# Reading a nanobody interface with ribosomal protein bS16

The target is the bacterial small ribosomal subunit protein bS16: MAVRIRLKRMGRKNRAFYRICAFDAREERDGRSIEQLGTYDPMEKEESKKVVLKRERIEYWISVGAKPTETVASILKKNKILFKK

The starting binder is a 125-residue nanobody (VHH): QVQLVETGGGLVQTGGSLRLSCKASGRTDEIIAMGWFRQAPGKERDFVAKILWRIGHTTYADSVKGRFTISRDNASNMVYLLMNNLKPEDTAVYYCAALVVLSYNFEKESDYDYWGQGTQVTVSS

The two are predicted to dock like this:
């Protein structure tokens, strides 16, 4: 099973809020996630609260071959989860 | 910097068992995962097993599944490889490796950041 780690948009028009989730790569955009791995709130005023990550679960999925999108990879890097290129 | 030292290699008969140990020292708080690799003469370093440091999830190469067990002791910074039902084709230098920068799937030699000196395992017929 191929797994992607990508954002799922939540919230309303003009109030973006995202879940960071593992998905089966064969699922459509509206498909069900396998697991929630965190959140990203771009409108949160306190920088330390913009991103919440389940670090151990992210490490697990990466260890079994899950691939984050470029956007998720950027978020993870900024939050001290580093990747080799 | 992380330093790794393997012990426990030796000569064993086919069907026998060995337990390898790897002591990690230095900046061990940075370790994300530990792994074992092996290199037979004239061959590349091949993946044997890996363990996620925090949660203990393990992964094995197909050739060793059911025979080898990787484990860790976070308190002592030790990683172990228990090798049962050894075969002549398991003869190799075994290397402990540490991953401190996450990589996808991290089952390749190039994925790991620090290496031990290796310990010889020889399985006689």
């Amino acid at each position: 099973m191929a797994v992607r780690i990508r954002l799922k948009r939540m919230g309303r028009k003009n109030r973006a809020f995202y879940r960071i989730c593992a998905f089966d790569a064969r699922e459509e955009r509206d498909g069900r996630s396998i697991e929630q791995l965190g959140t990203y709130d771009p409108m949160e005023k306190e920088e330390s609260k913009k991103v919440v990550l389940k670090r151990e679960r992210i490490e697990y999925w990466i260890s079994v071959g899950a691939k984050p999108t470029e956007t998720v990879a950027s978020i993870l890097k900024k939050n001290k989860i580093l990747f080799k290129k | 910097q992380v330093q790794l030292v393997e012990t426990g290699g030796g000569l064993v008969q086919t069907g026998g068992s060995l337990r390898l140990s790897c002591k990690a020292s230095g900046r061990t708080d940075e370790i994300i995962a530990m792994g074992w690799f092996r290199q037979a003469p004239g061959k590349e370093r091949d993946f044997v097993a890996k363990i996620l440091w925090r949660i203990g999830h393990t992964t094995y190469a197909d050739s060793v599944k059911g025979r080898f067990t990787i484990s860790r002791d976070n308190a002592s910074n030790m990683v172990y490889l228990l090798m049962n039902n050894l075969k002549p084709e398991d003869t190799a230098v075994y290397y402990c490796a540490a991953l401190v920068v996450l990589s996808y799937n991290f089952e390749k030699e190039s994925d790991y950041d620090y290496w031990g000196q290796g310990t010889q395992v020889t399985v006689s017929s």

Residues are numbered sequentially along each chain, without an antibody numbering scheme. Every structure and every effect on binding described here is computed rather than measured.

The site consists of a helical stretch of the target, from R55 to V64, and loop residues around G65 to K67 and I81 to K84. The binder's CDR2 lies along the helix, and I32 of its CDR1 touches target E59. Its CDR3 reaches from the end of the helix across the loops, making backbone hydrogen bonds with target I62, L82 and K84.

Each mutant is compared with the parent sequence, meaning the best design up to that point. Mutations are always in the binder.

## CDR2 beside target Y60

H57W: no predicted change in binding. The CDR2 histidine rests on target Y60, and the larger tryptophan keeps that contact while reaching target V64. Neighboring contacts are traded, with binder I55 gaining target R57 but binder K50 losing its hydrogen bond to the backbone of target S63. Gains and losses may cancel, and the parent sequence keeps H57.

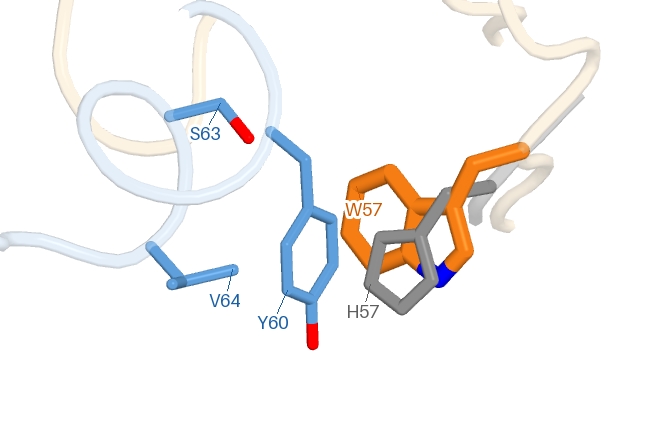
H57W near target Y60, S63 and V64, with the old side chain in gray, the new one in orange and target residues in blue. Each close-up shows one of several predicted models, with close polar atoms joined by dashes; the text counts only contacts that most of the models share.

## CDR3 across the target's loops

With Y104F applied, binding to the target is presumably maintained. Phenylalanine lies against the same target residues as tyrosine, namely I62, K67, P68 and F83, although binder N105 slips off target G65. The tyrosine hydroxyl therefore seems to contribute little. The mutation is not kept.

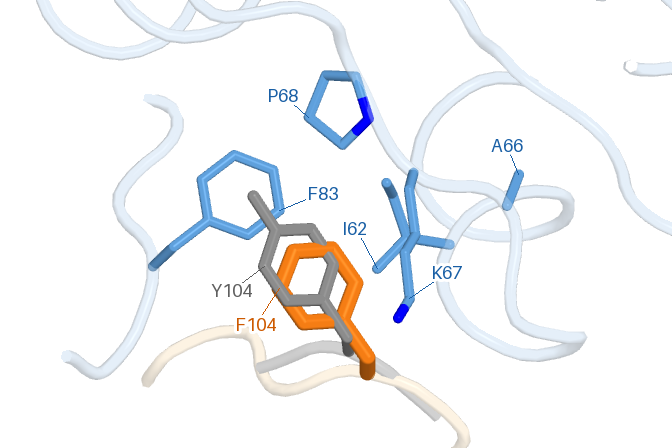
Y104F with target I62, A66, K67, P68 and F83.

If Y104I is introduced, the predicted verdict for binding is improvement. Isoleucine gives up the ring's contacts for target V64 and G65, at the end of the helix, and the binder shifts its pose. Binder R54, I55 and L102 pick up target R55, R57 and E59, respectively, while the hydrogen bonds from binder K50 and N105 to the target backbone are lost.

A compact, nonpolar side chain may let the binder settle better along the helix, though so much moves that no single contact explains the gain. This mutant becomes the parent sequence.

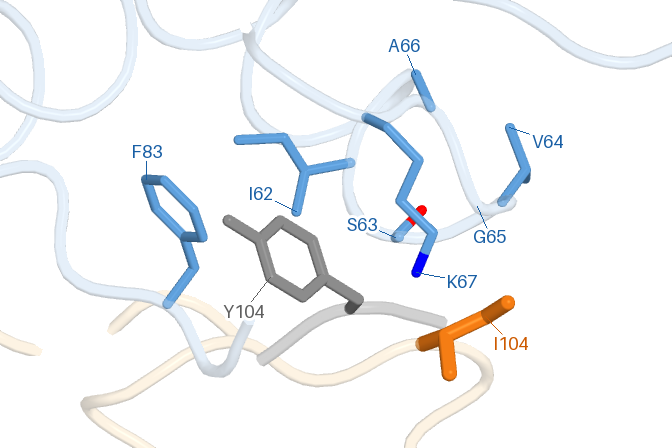
Y104I with target I62 through K67 and F83.

The predicted affinity conferred by V101Y exceeds that of the parent sequence. At this CDR3 position, valine touches target L82 and F83, whereas tyrosine lies against L82 and K84. A flat ring plausibly covers more of the leucine and of the lysine's hydrocarbon stem.

Elsewhere, binder K50 regains its hydrogen bond and binder I104 reaches target I62 and A66, while binder I55 and L102 lose some contact with the helix. Y101 is carried forward alongside I104.

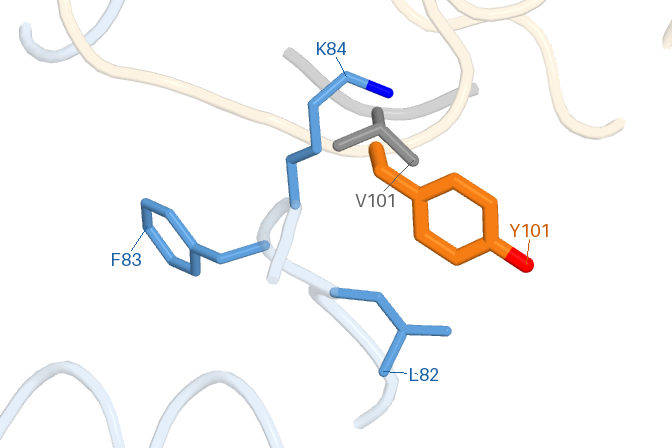
V101Y with target L82, F83 and K84.

Let's talk about S103Y. It is predicted to hurt binding badly. The serine only grazes target I62, and with tyrosine in its place the complex cannot be modelled reliably, so there are no new contacts to read. The position lies between binder L102 and I104, which both touch the target, and a bulky ring may crowd the interface or distort CDR3. The serine stays.

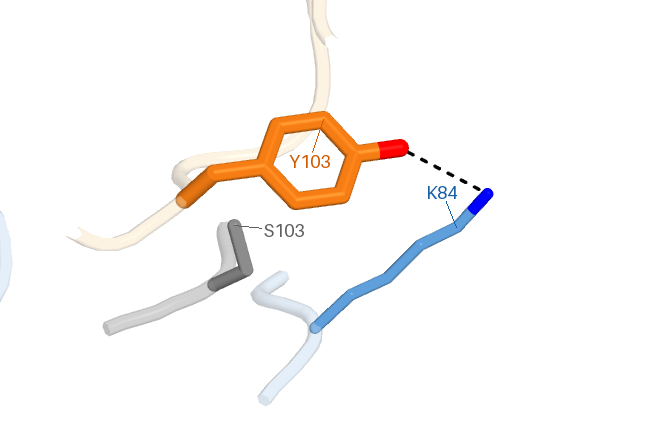
S103Y with target K84.

Should the binder carry F106M, its affinity for the target is expected to rise. Both side chains rest on target S63, so the visible differences lie elsewhere. Binder R54 and L102 gain contact with target E59, and L102 also reaches target I81, while binder I104 lets go of target I62 and A66.

Methionine is hydrophobic like phenylalanine but slimmer and more flexible, which may let neighboring residues fit more closely. M106 joins I104 and Y101 in the parent sequence.

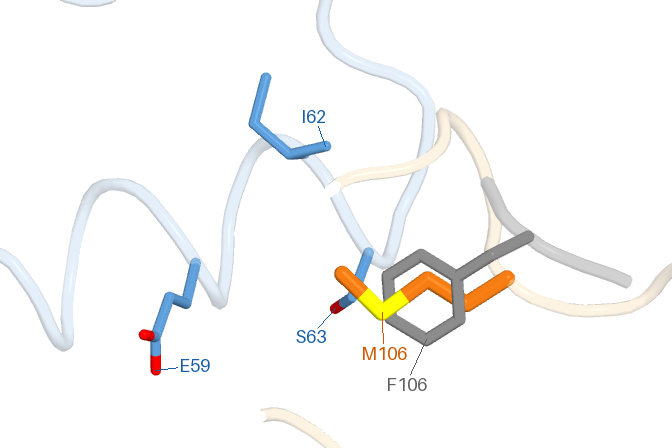
F106M with target E59, I62 and S63.

I104Q: a worse binder, by prediction. In the current parent sequence, isoleucine sits against target G65 and K67. Glutamine keeps the K67 contact and forms hydrogen bonds to the backbone of target G65 and A66.

Hydrogen bonds can look like a gain, but an amide must give up its bonds to water to make them. That cost may outweigh the benefit at a spot that isoleucine covers with nonpolar surface. I104 is retained.

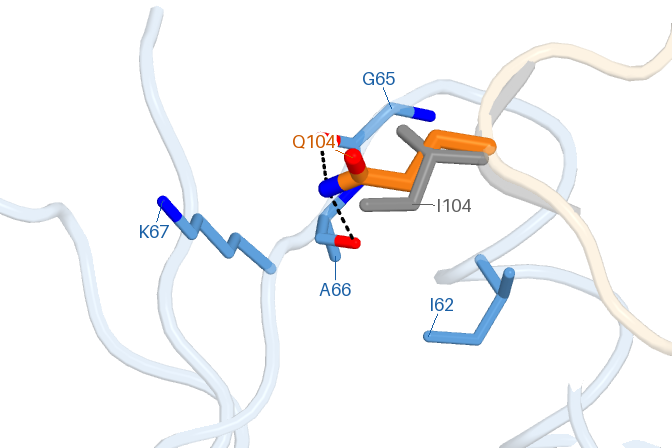
I104Q with target I62, G65, A66 and K67.

With S110K applied, modelled binding to the target is maintained. Serine and lysine alike make only marginal contact with target K84. This part of CDR3 probably lies far enough out for an added positive charge to stay in solvent. The parent sequence keeps S110.

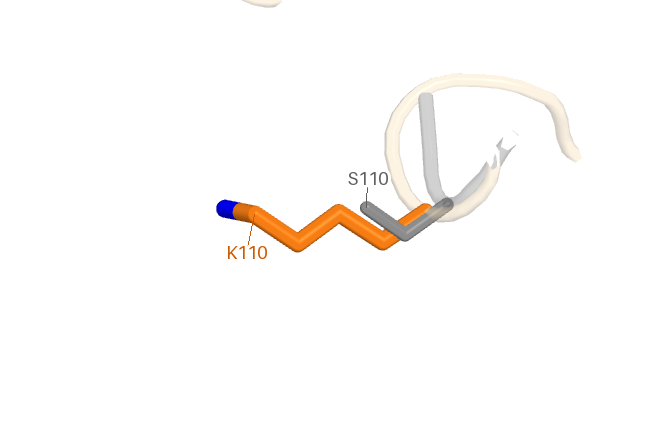
S110K, with no target residue close enough to be drawn.

## CDR2 and CDR3 along the helix and its neighboring loops

If L52I is introduced, the predicted verdict for binding is impairment. In CDR2, leucine spans target Y60 and S63, but isoleucine touches only S63. Binder L102 also loses target E59.

The two side chains have the same atoms, but isoleucine branches closer to the backbone. Leucine's shape seems to be what brings nonpolar surface up against the target's aromatic ring, and L52 stays.

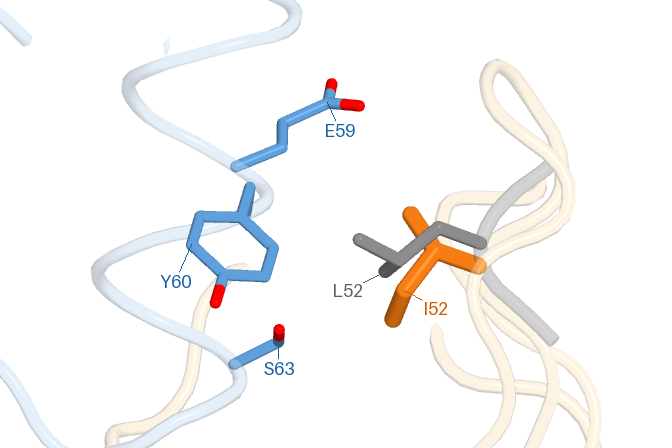
L52I with target E59, Y60 and S63.

The predicted affinity conferred by Y101F roughly equals that of the parent sequence. Phenylalanine covers target L82 and K84 just as tyrosine does. Together with the earlier gain over valine, this suggests that the ring matters and the hydroxyl is dispensable. With no advantage to the swap, Y101 remains.

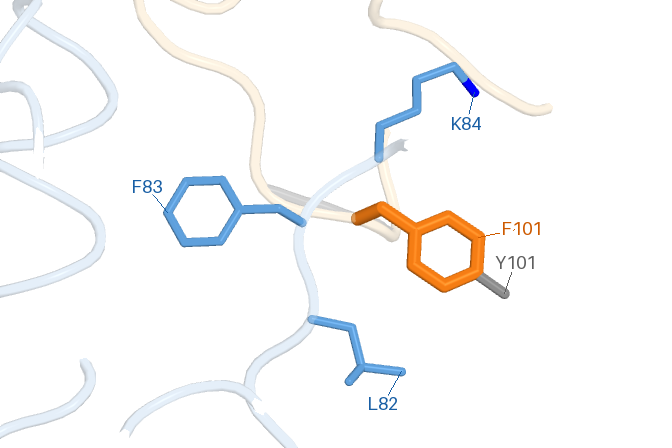
Y101F with target L82, F83 and K84.

Let's talk about R54M. It hurts predicted binding to the target. The CDR2 arginine lies along target R55, E56 and E59 and forms a salt bridge with E59. Methionine retains only the contact with E56.

Removing the charge ends a potentially repulsive approach to target R55, but the salt bridge and the broader contact appear to be worth more. The parent sequence keeps R54.

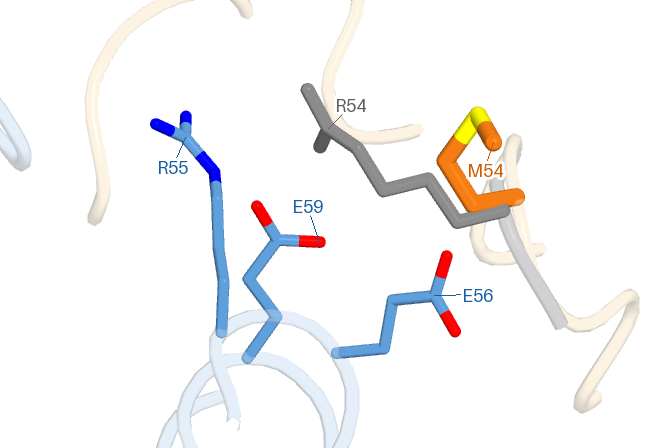
R54M with target R55, E56 and E59.

Should the binder carry N105F, its affinity for the target is expected to hold steady. In the current parent sequence, this CDR3 residue again has the backbone hydrogen bond to target I62 seen in the starting design. Phenylalanine preserves it and adds contact with target V64 and G65. The extra contact brings no clear benefit, suggesting that the position works mainly through its backbone. The mutation is set aside.

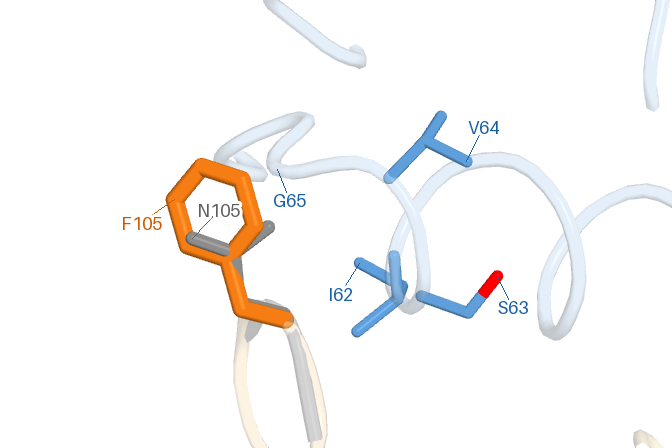
N105F with target I62, S63, V64 and G65.

L52G: a far worse binder, according to the prediction. Glycine removes the side chain that rests on target Y60 and S63, and no trustworthy pose emerges for the mutant. It could leave a gap against the helix and make CDR2 more flexible. The result fits the smaller loss with isoleucine, since both point to a need for leucine's reach. L52 is retained.

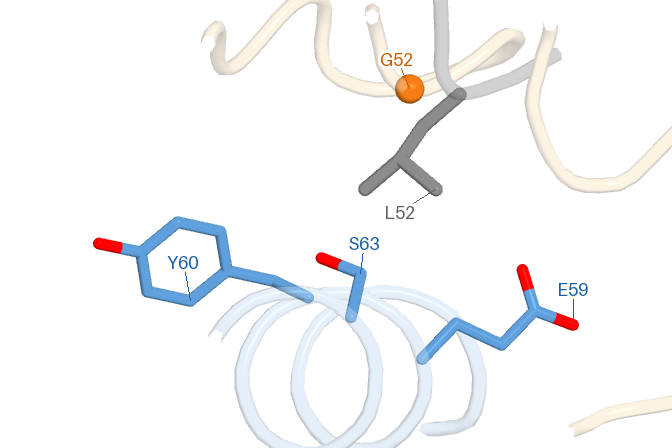
L52G with target E59, Y60 and S63.

With M106N applied, binding to the target is presumably much reduced. Asparagine still touches target S63, as methionine does, and the only contact lost is between binder L102 and target I81. These contacts hardly explain so large a drop.

Both phenylalanine and methionine are accommodated here, so the position may need a sizeable hydrophobic side chain, perhaps to support CDR3 itself. The parent sequence keeps M106.

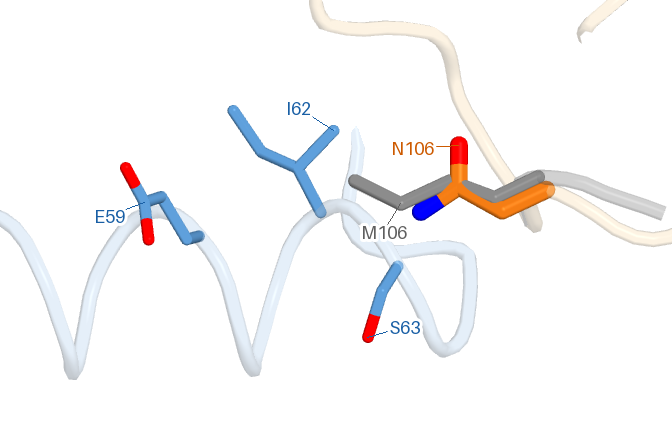
M106N with target E59, I62 and S63.

If D113E is introduced, the predicted verdict for binding is no change. Aspartate and glutamate at this CDR3 position both form a salt bridge with target K84. The long, flexible lysine can probably adjust to either length of acidic side chain. D113 stays.

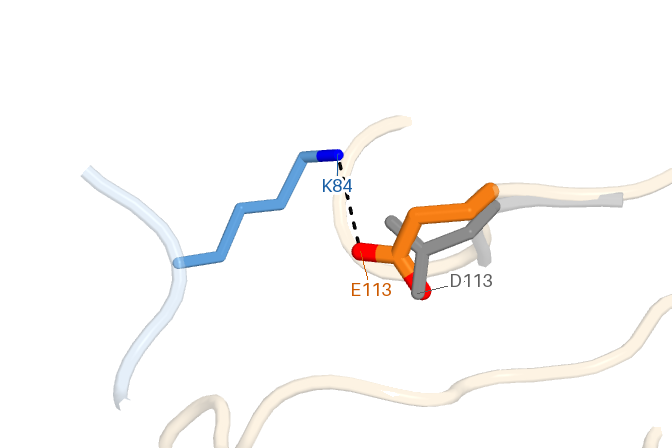
D113E with target K84.

The predicted affinity conferred by N105I is about equal to that of the parent sequence. Isoleucine keeps the backbone hydrogen bond to target I62 and adds contact with target G65. An amide, an aromatic ring and a branched aliphatic side chain all perform alike here, which supports a role played mostly by the backbone. N105 is kept.

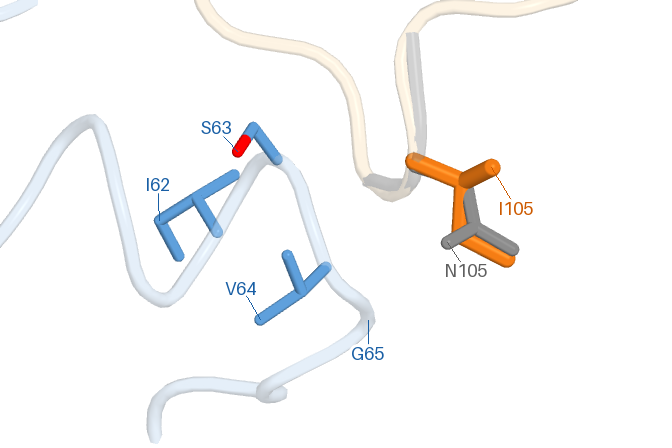
N105I with target I62, S63, V64 and G65.

## The whole interface

The best design carries V101Y, Y104I and F106M, all in CDR3. It is predicted to bind far better than the starting nanobody, and its interface is modelled with confidence.

Its sequence is: QVQLVETGGGLVQTGGSLRLSCKASGRTDEIIAMGWFRQAPGKERDFVAKILWRIGHTTYADSVKGRFTISRDNASNMVYLLMNNLKPEDTAVYYCAALVYLSINMEKESDYDYWGQGTQVTVSS

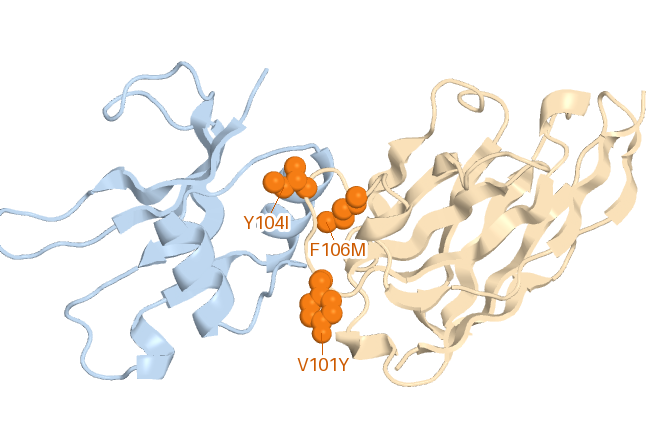
The whole final complex, with the target in pale blue, the binder in pale orange and the side chains that differ from the start as orange spheres.

## What bS16 wants from a binder

Along the target helix, the predictions favor leucine at binder position 52, against target Y60 and S63, and arginine at 54, paired with target E59. At binder position 106, also against target S63, they favor methionine over phenylalanine.

Across the target's loops, they favor an aromatic ring at binder position 101, over target L82 and K84, and compact, nonpolar isoleucine at 104, beside target G65 and K67. Either acidic residue serves at 113 to pair with target K84. Binder L102 is never mutated, but it appears central, touching target E59, I62, I81 and F83 and making backbone hydrogen bonds with L82 and K84.

Binder positions 57, 105 and 110 tolerate the mutations tried, with no predicted gain. The predictions argue most strongly against a bulky ring at 103, glycine at 52 and a short polar side chain at 106. They also disfavor isoleucine at 52, loss of the arginine at 54 and glutamine at 104, even though that glutamine adds hydrogen bonds.